User: The target is a BIG2 domain-containing protein, possibly one domain of it, and the binder is an antibody Fv. Residues are numbered sequentially along each chain.
Target sequence: MPDSIKTLKVGDTYDLNVVVEPSNQSKLLKYTTDQTNIVSINRDGQVTAEAQGIATVKATVGNMSDTITINVEA
Starting heavy and light chains: VH: EVQLVESGGGLVQPGGSLRLSCAASGYTISDYQMHWVRQAPGKGLEWVGYNYLKVDDTNYNEKFKGRFTISSDKSKNTAYLQMNSLRAEDTAVYYCSRDGMGEGLDYWGQGTLVTVSS VL: DIQMTQSPSSLSASVGDRVTITCRASQAIDFYLAWYQQKPGKAPKLLIYSADTLQTGVPSRFSGSGSGTDFTLTISSLQPEDFATYYCQEQSKGLFTFGQGTKVEIK

Computed backbone of the complex, before any changes:
């Protein structure tokens, strides 16, 4: 995943662009967040900033995962 | 191994108060949302709310705001549900459950029964 | 607040049948939906999260689909141990509302 912290403003979108090796595993990539009131994330890895606050987005392939912190400003 | 154990249920009169505890082991409660879910006898599941110490966030089903307070004590690895102004319709089994970072409520306690009766 | 409505409230089916349960959200919740199984006297068990992702250890006969407001849980070949009540739950916007449940009975 990108760097550990990304700052957005409410209403912004941001593409995570997660790269999976080998590339044929990219269809197995799943995204979740600990704060659906702060961000949303679609199946293509696009984050939408919904409200001011801090959320973590987790990308998972099988038993491997990585996270990024999203800081949303008003 | 992740385990959640509820306690503190019992019989209480209408208008009374009760504090439930959820002791967690096998993980650090500050890293995940801790939810409370209740189920009246013969009825479905009802979400009460959660506390999330990582970001100091607490959220409630609107139905319970003002009467119920959810908190956690990191040093005891324990979550709490404080219930005030109890009514007969609050009679239920109360579960605590962990949200797996948006991956659903993956671990549940056994539940503790609260009976509100004269 | 978001309301979740399941259909049917109950159903009877035979072992081997394909069973379908639906869940409708009162407003769009994208794919933020989970399914749970609960047997009498037991805590619920997570089956599916993110609408279609199967939880570890859950048999592959269970599957989920849908997005937005309309979601489906399918049991491809009903087994005797699948006699239970099933709940959907939204996880959108920091809310976690359950549906009213669907009781599956074996004929």
The structures here are modelled, and every effect on binding comes from a computed interface score, not from an experiment. The first step makes two replacements, heavy-chain G102→T and light-chain F31→Y. What did the old residues touch, and what happens?

Reply: Heavy-chain G102 only grazes target T32 and T33, while light-chain F31 rests against target I41, N42 and R43. Together the replacements are predicted to improve binding, and both carry forward into a new parent. Heavy-chain T102 now hydrogen-bonds through its side chain to the backbone of target T33 and lies against target T36. Light-chain Y31 bonds to the backbone of target Y31 and keeps N42 and R43, though not I41. The added polar groups probably help, but the step cannot say which replacement matters more.

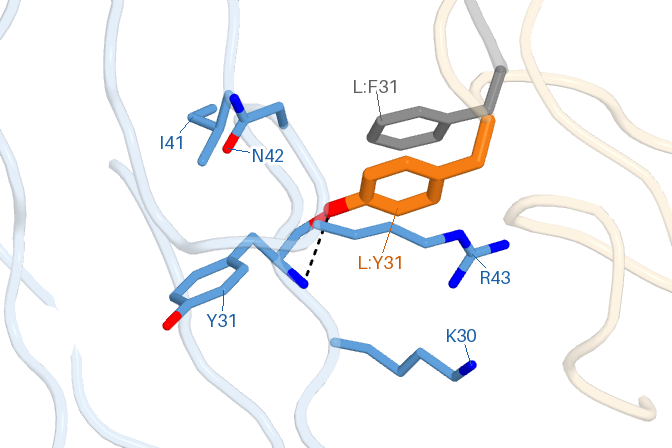
Light-chain F31→Y beside target Y31, I41, N42 and R43, with the old side chain in gray, the new one in orange and the target's residues in blue. Throughout, dashed lines are the polar contacts of just the one model drawn; the text goes by what most predictions agree on, which may be fewer bonds.

User: Next is heavy-chain M101→F. What does the methionine do in the parent?

Reply: It sits in CDR-H3, against target T32, T33, D34, T56 and K58, and its backbone bonds to T32 and to the backbone of T33. The replacement is predicted to be neutral, so the parent stays. Heavy-chain F101 keeps the backbone bond to T33 and the contacts with T33, D34, T56 and K58, but loses those with T32. Both side chains are large and nonpolar, which may be why they are interchangeable here.

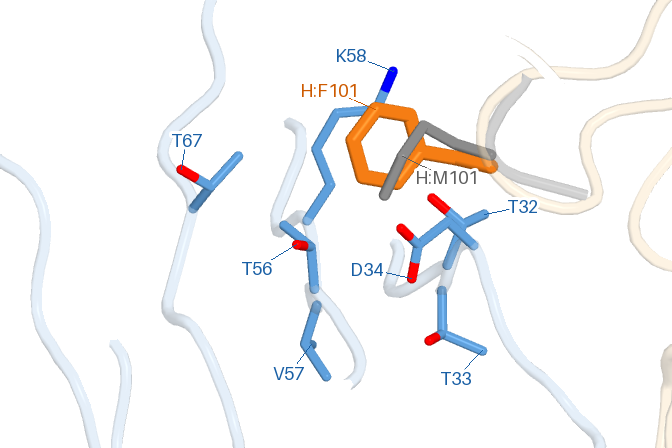
Heavy-chain M101→F among target T32, T33, D34, T56 and K58.

User: Now a pair: heavy-chain D57→K and light-chain Q91→H. What is at stake?

Reply: Heavy-chain D57, in CDR-H2, hydrogen-bonds to target N37. Light-chain Q91, in CDR-L3, uses its backbone to bond to target T36. Computed binding goes down, and neither replacement is kept. Heavy-chain K57 merely brushes Q35, N37 and I38, whereas light-chain H91 retains the T36 bond. Elsewhere, light-chain K93 gains a salt bridge with target E50 but loses a backbone bond to T36, and heavy-chain M101 loses its backbone bond with T33. Those lost bonds may explain the drop, but the two replacements can't be separated.

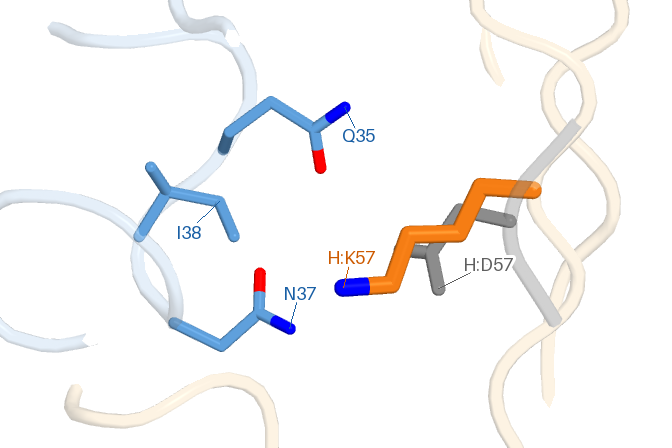
Heavy-chain D57→K near target Q35, N37 and I38.

User: What about light-chain Y32→D?

Reply: Light-chain Y32, in CDR-L1, hydrogen-bonds through its side chain to the backbone of target I41. The replacement is predicted to be strongly deleterious, and the parent stands. The model gives no trustworthy placement for the variant, so its contacts can't be read. A plausible cause is the negative charge that aspartate brings to a spot held by a neutral ring.

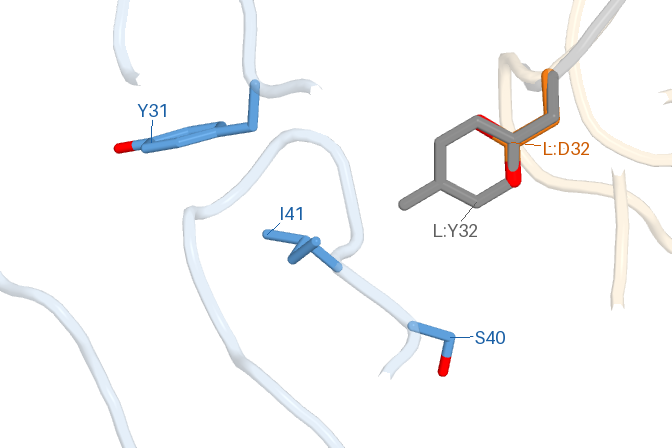
Light-chain Y32→D near target Y31, S40 and I41, with the variant laid onto the earlier design's pose.

User: The following step combines heavy-chain Y52→R with light-chain Y31→F. What do those tyrosines contribute?

Reply: Heavy-chain Y52 hydrogen-bonds to target D34 and lies against D34 and Q35. Light-chain Y31 bonds to the backbone of target Y31 and covers N42 and R43. Computed binding falls sharply, and the pair is dropped. Heavy-chain R52 does form a salt bridge with D34, but heavy-chain K54 loses its own, and R52 no longer covers Q35. Light-chain F31 keeps N42 and R43 and now rests on target Y31. Perhaps the arginine simply competes with K54 for the same acid, though this step alone cannot assign the blame.

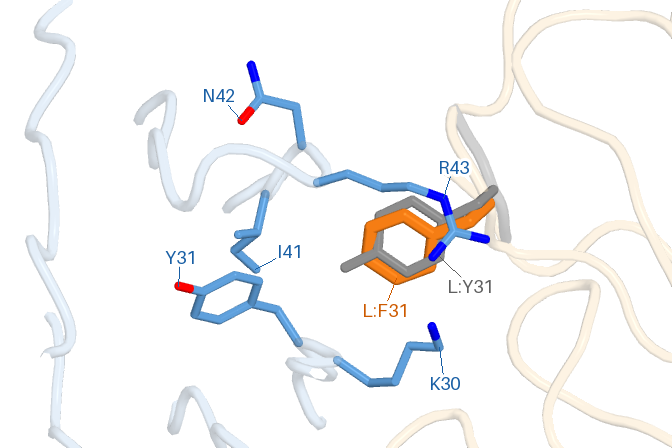
Light-chain Y31→F near target Y31, N42 and R43.

User: Back to light-chain position 32, this time Y32→I. Does the answer change?

Reply: The tyrosine's bond to the backbone of target I41 is again what is at risk. This time there is no real change in computed binding, and the parent remains. Light-chain I32 has no lasting contact with the target, and heavy-chain D57 loses its bond to N37. The tyrosine's hydrogen bond therefore seems to be worth little.

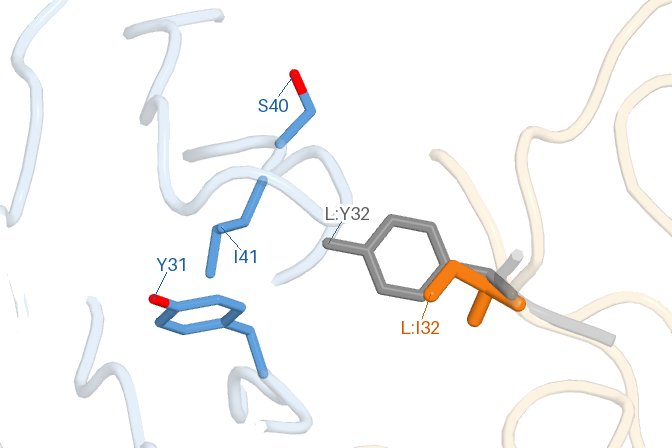
Light-chain Y32→I near target Y31, S40 and I41.

User: And light-chain K93→T?

Reply: Light-chain K93, in CDR-L3, makes backbone hydrogen bonds to target T36, including one to that residue's own backbone. The replacement is predicted to impair binding and is not adopted. Light-chain T93 just skims T36 without those bonds, and heavy-chain D57 loses its bond to N37. Losing the hold on T36 is the likeliest reason, although the contacts don't show why a side-chain change disturbs backbone bonds.

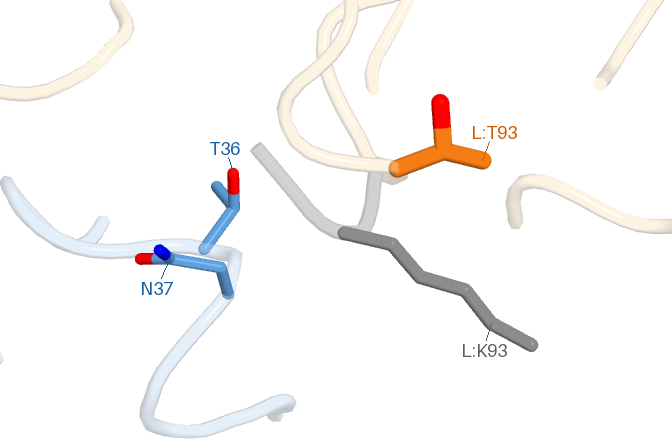
Light-chain K93→T near target T36 and N37.

User: Now three at once: heavy-chain G100→Y, heavy-chain M101→F and light-chain D30→S. What do the old residues touch?

Reply: Heavy-chain G100 grazes target D34, and heavy-chain M101 has the broad contacts described earlier. Light-chain D30 lightly meets S40, I41 and N42. Computed binding goes up, and all three replacements enter the new parent. Heavy-chain F101 holds the full set of T32, T33, D34, T56 and K58, along with a backbone bond to T32. Heavy-chain Y100 touches K58 only lightly, and light-chain S30 does the same with I41. M101→F was neutral alone in the earlier parent, so the gain may come from the other two or from the combination; the contacts do not settle it.

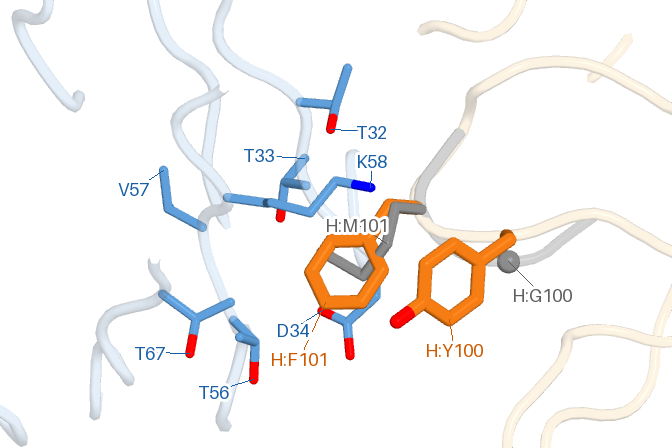
Heavy-chain G100→Y and M101→F near target T32, T33, D34, T56 and K58.

User: Light-chain position 32 returns with Y32→V. What does the tyrosine hold in this parent?

Reply: It lies against target T36 and hydrogen-bonds to the backbone of I41. The replacement is predicted to be beneficial, and V32 joins the parent. Yet light-chain V32 has no steady contact with the target, so the contacts do not explain the gain. At least, they suggest again that the tyrosine's own contacts are dispensable.

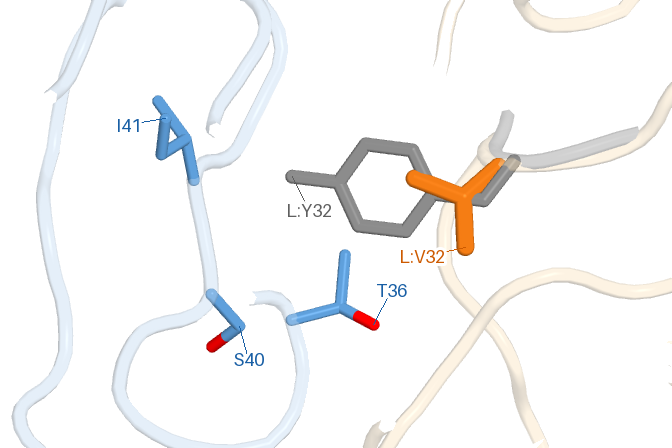
Light-chain Y32→V near target T36, S40 and I41.

User: Next come light-chain V32→I and A51→V together. What is there to lose?

Reply: Little directly: V32 has no steady contact, and A51, in CDR-L2, only grazes target R43. Even so, the pair is predicted to impair binding, and the parent is unchanged. Light-chain I32 slightly touches target Y31, and V51 still grazes R43. Around them, heavy-chain T102 shifts from T36 to T33, heavy-chain E103 loses a hydrogen bond to T32, and light-chain Q91 loses its backbone bond to T36. Those losses may outweigh new contacts made by heavy-chain V55 with Q35 and light-chain Y31 with target Y31.

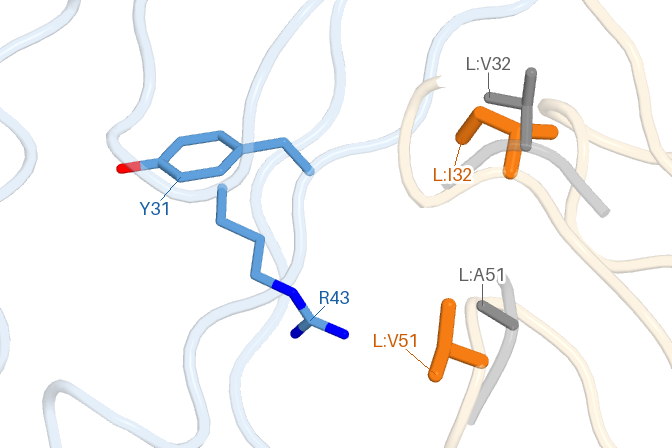
Light-chain V32→I and A51→V near target Y31 and R43.

User: What does heavy-chain D57→S do?

Reply: D57 hydrogen-bonds to target N37. Without it, computed binding is essentially unchanged, and the parent keeps its aspartate. Heavy-chain S57 has only a faint contact with Q35, so the bond to N37 probably contributes little.

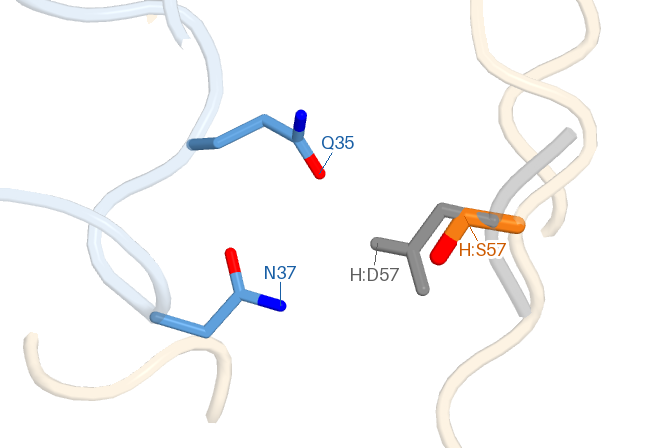
Heavy-chain D57→S near target Q35 and N37.

User: Can light-chain A51→V be judged alone?

Reply: Yes, this step isolates it. A51 grazes target R43, and so does its successor, but computed binding goes down and the alanine stays. Light-chain Q91 exchanges its backbone bond to T36 for a side-chain bond and closer contact there, while heavy-chain T102 withdraws from T36. Valine's extra bulk may cause the shift. In this parent, A51→V is enough by itself to do harm.

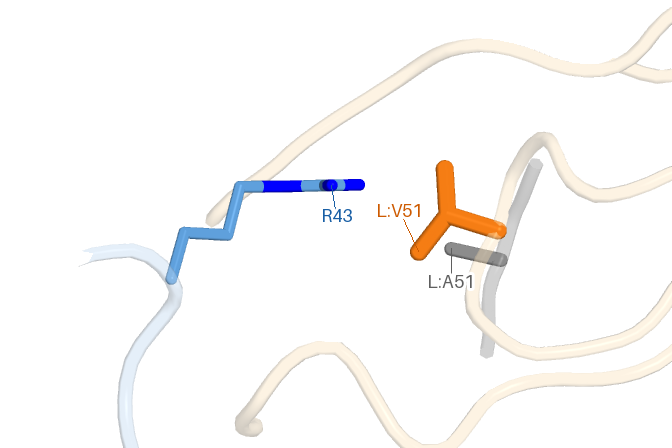
Light-chain A51→V near target R43.

User: And heavy-chain D57→S with light-chain V32→I and A51→V?

Reply: The old residues offer the bond to target N37, no steady contact, and a light touch on R43, respectively. The trio is predicted to be deleterious, and none of it is retained. Heavy-chain S57 grazes Q35 and N37, light-chain I32 grazes target Y31, and V51 still skims R43. Heavy-chain T102 again leaves T36, and heavy-chain E103 loses its bond to T32. With A51→V harmful alone and D57→S neutral alone, the valine is a reasonable suspect.

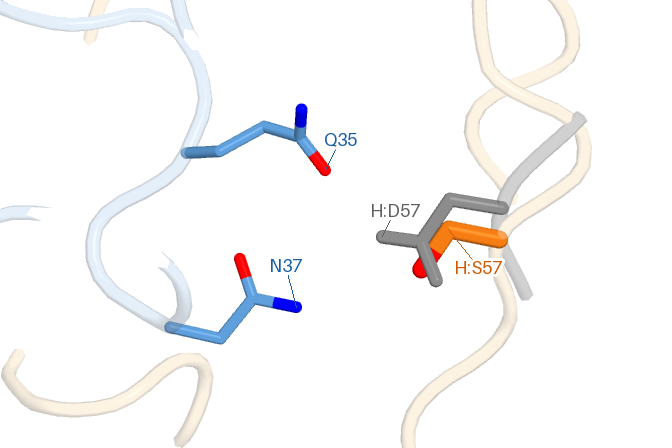
Heavy-chain D57→S near target Q35 and N37.

User: Heavy-chain F101→I next. What does the phenylalanine cover?

Reply: It covers target T32, T33, D34, T56 and K58, with a backbone bond to T32. The replacement causes a large drop in computed binding, so F101 stays. Heavy-chain I101 keeps everything except T56, while heavy-chain T102 loses its backbone bond with T33 and heavy-chain D57 its bond to N37. Isoleucine is shorter than phenylalanine or methionine, both of which reached T56, and that may be why it falls short.

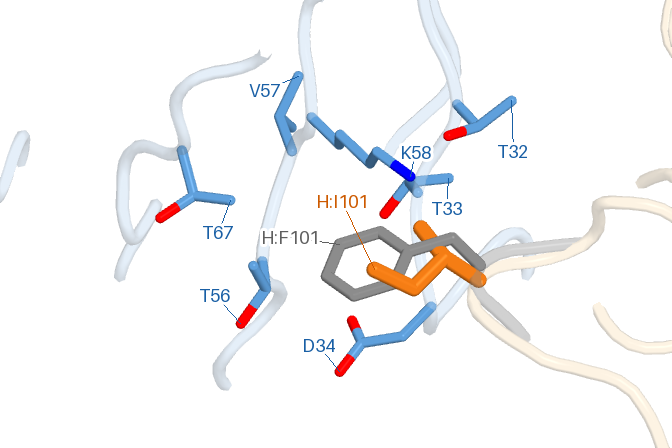
Heavy-chain F101→I near target T32, T33, D34, T56 and K58.

User: How about heavy-chain D57→N?

Reply: Again the bond to target N37 is at stake, and again the replacement is predicted to be neutral; the parent holds. Heavy-chain N57 hydrogen-bonds to Q35 instead. A negative charge does not seem to be needed here.

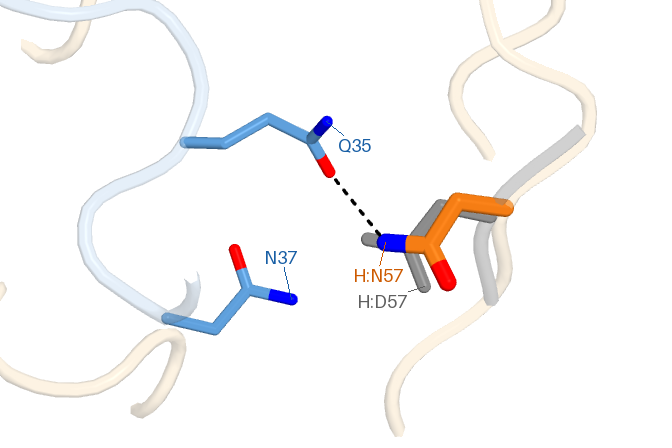
Heavy-chain D57→N near target Q35 and N37.

User: Now light-chain V32→I, S50→L and A51→V together?

Reply: S50, in CDR-L2, grazes target T32 and R43; V32 and A51 offer as little as before. Computed binding stays level, and the parent is kept. Light-chain L50 now lies against K30 and T32, while I32 and V51 touch only lightly. Without S50→L, the other two replacements impaired binding, so the leucine's larger nonpolar surface may offset their cost.

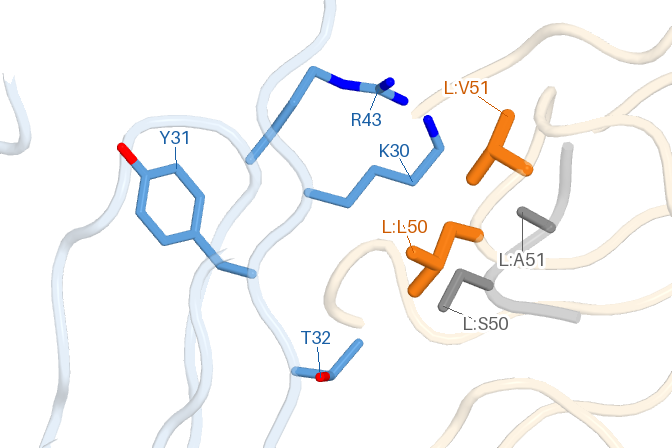
Light-chain S50→L and A51→V near target K30, T32 and R43.

User: What does light-chain Y31→F do alone?

Reply: Y31 bonds to the backbone of target Y31 and covers N42 and R43. The replacement is predicted to be neutral, and the parent keeps its tyrosine. Light-chain F31 loses the bond but still covers N42 and R43, so the aromatic ring probably matters more than the hydroxyl.

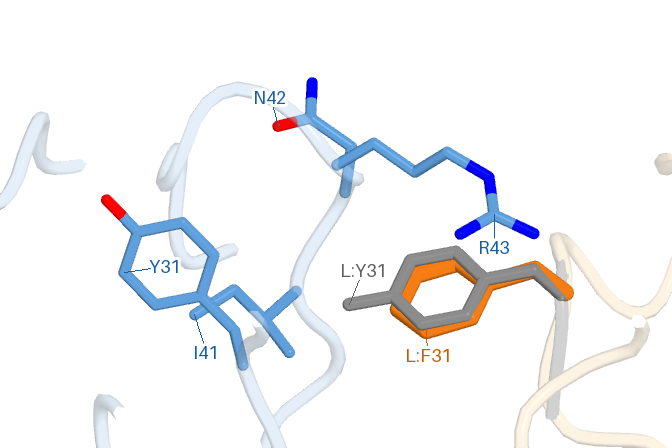
Light-chain Y31→F near target Y31, N42 and R43.

User: And light-chain S50→L with A51→V, leaving V32 in place?

Reply: The old serine and alanine make only glancing contacts, with target T32 and R43 between them. Computed binding is about equal to the parent's, which therefore remains. Light-chain L50 again rests on K30 and T32, and V51 grazes R43. Since A51→V is harmful alone, L50 once more appears to compensate.

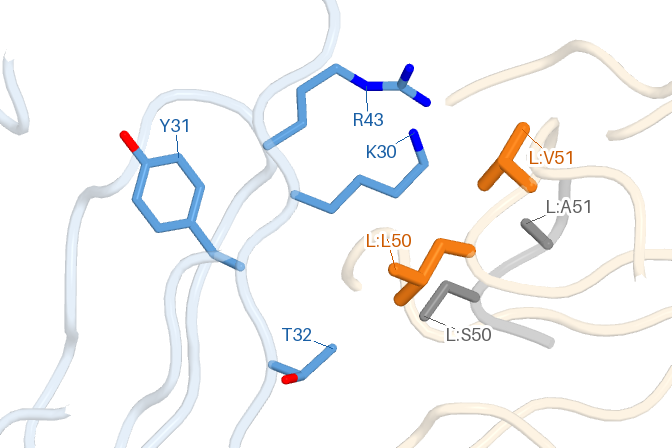
Light-chain S50→L and A51→V near target K30, T32 and R43.

User: Which design is best overall?

Reply: It is the parent that took up light-chain Y32→V. It also carries heavy-chain G100→Y, M101→F and G102→T, and light-chain D30→S and F31→Y. Its computed binding is far better than the starting design's.
Best heavy and light chains: VH: EVQLVESGGGLVQPGGSLRLSCAASGYTISDYQMHWVRQAPGKGLEWVGYNYLKVDDTNYNEKFKGRFTISSDKSKNTAYLQMNSLRAEDTAVYYCSRDYFTEGLDYWGQGTLVTVSS VL: DIQMTQSPSSLSASVGDRVTITCRASQAISYVLAWYQQKPGKAPKLLIYSADTLQTGVPSRFSGSGSGTDFTLTISSLQPEDFATYYCQEQSKGLFTFGQGTKVEIK

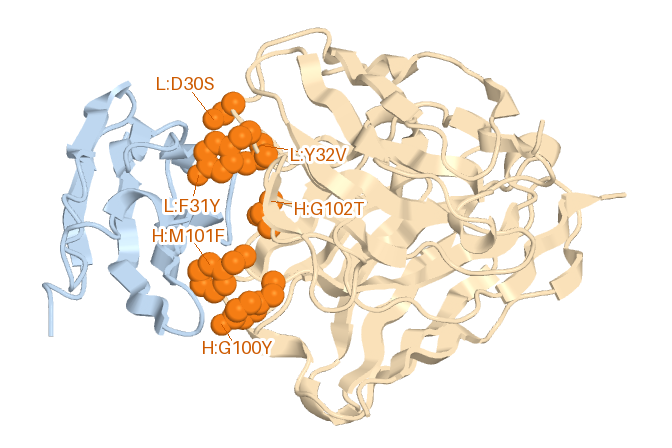
The whole final complex, with the target in pale blue, the binder in pale orange and the side chains that differ from the start as orange spheres.

User: So what does this target want from a binder?

Reply: The predictions favor a long, nonpolar side chain at heavy-chain 101, covering target T32 to D34, T56 and K58. Phenylalanine and methionine serve about equally; avoid isoleucine. Threonine at heavy-chain 102 looks useful for T33 and T36, though it arrived with another replacement.

Target D34 is met by heavy-chain Y52 and K54. Keep that neutral aromatic and lysine pairing: the step with arginine at 52 fared much worse, and its partner, Y31→F, was later neutral alone. Opposite charges also pair heavy-chain E103 with K58, and light-chain D52 with K30 and R43, but no step tests these.

On the light chain, keep K93, whose loss weakens the hold on T36, and an aromatic residue at 31. At 32, prefer valine and avoid aspartate. Keep alanine at 51 unless leucine fills 50. Heavy-chain 57 is forgiving: serine and asparagine are neutral, while lysine was tried only within a harmful pair.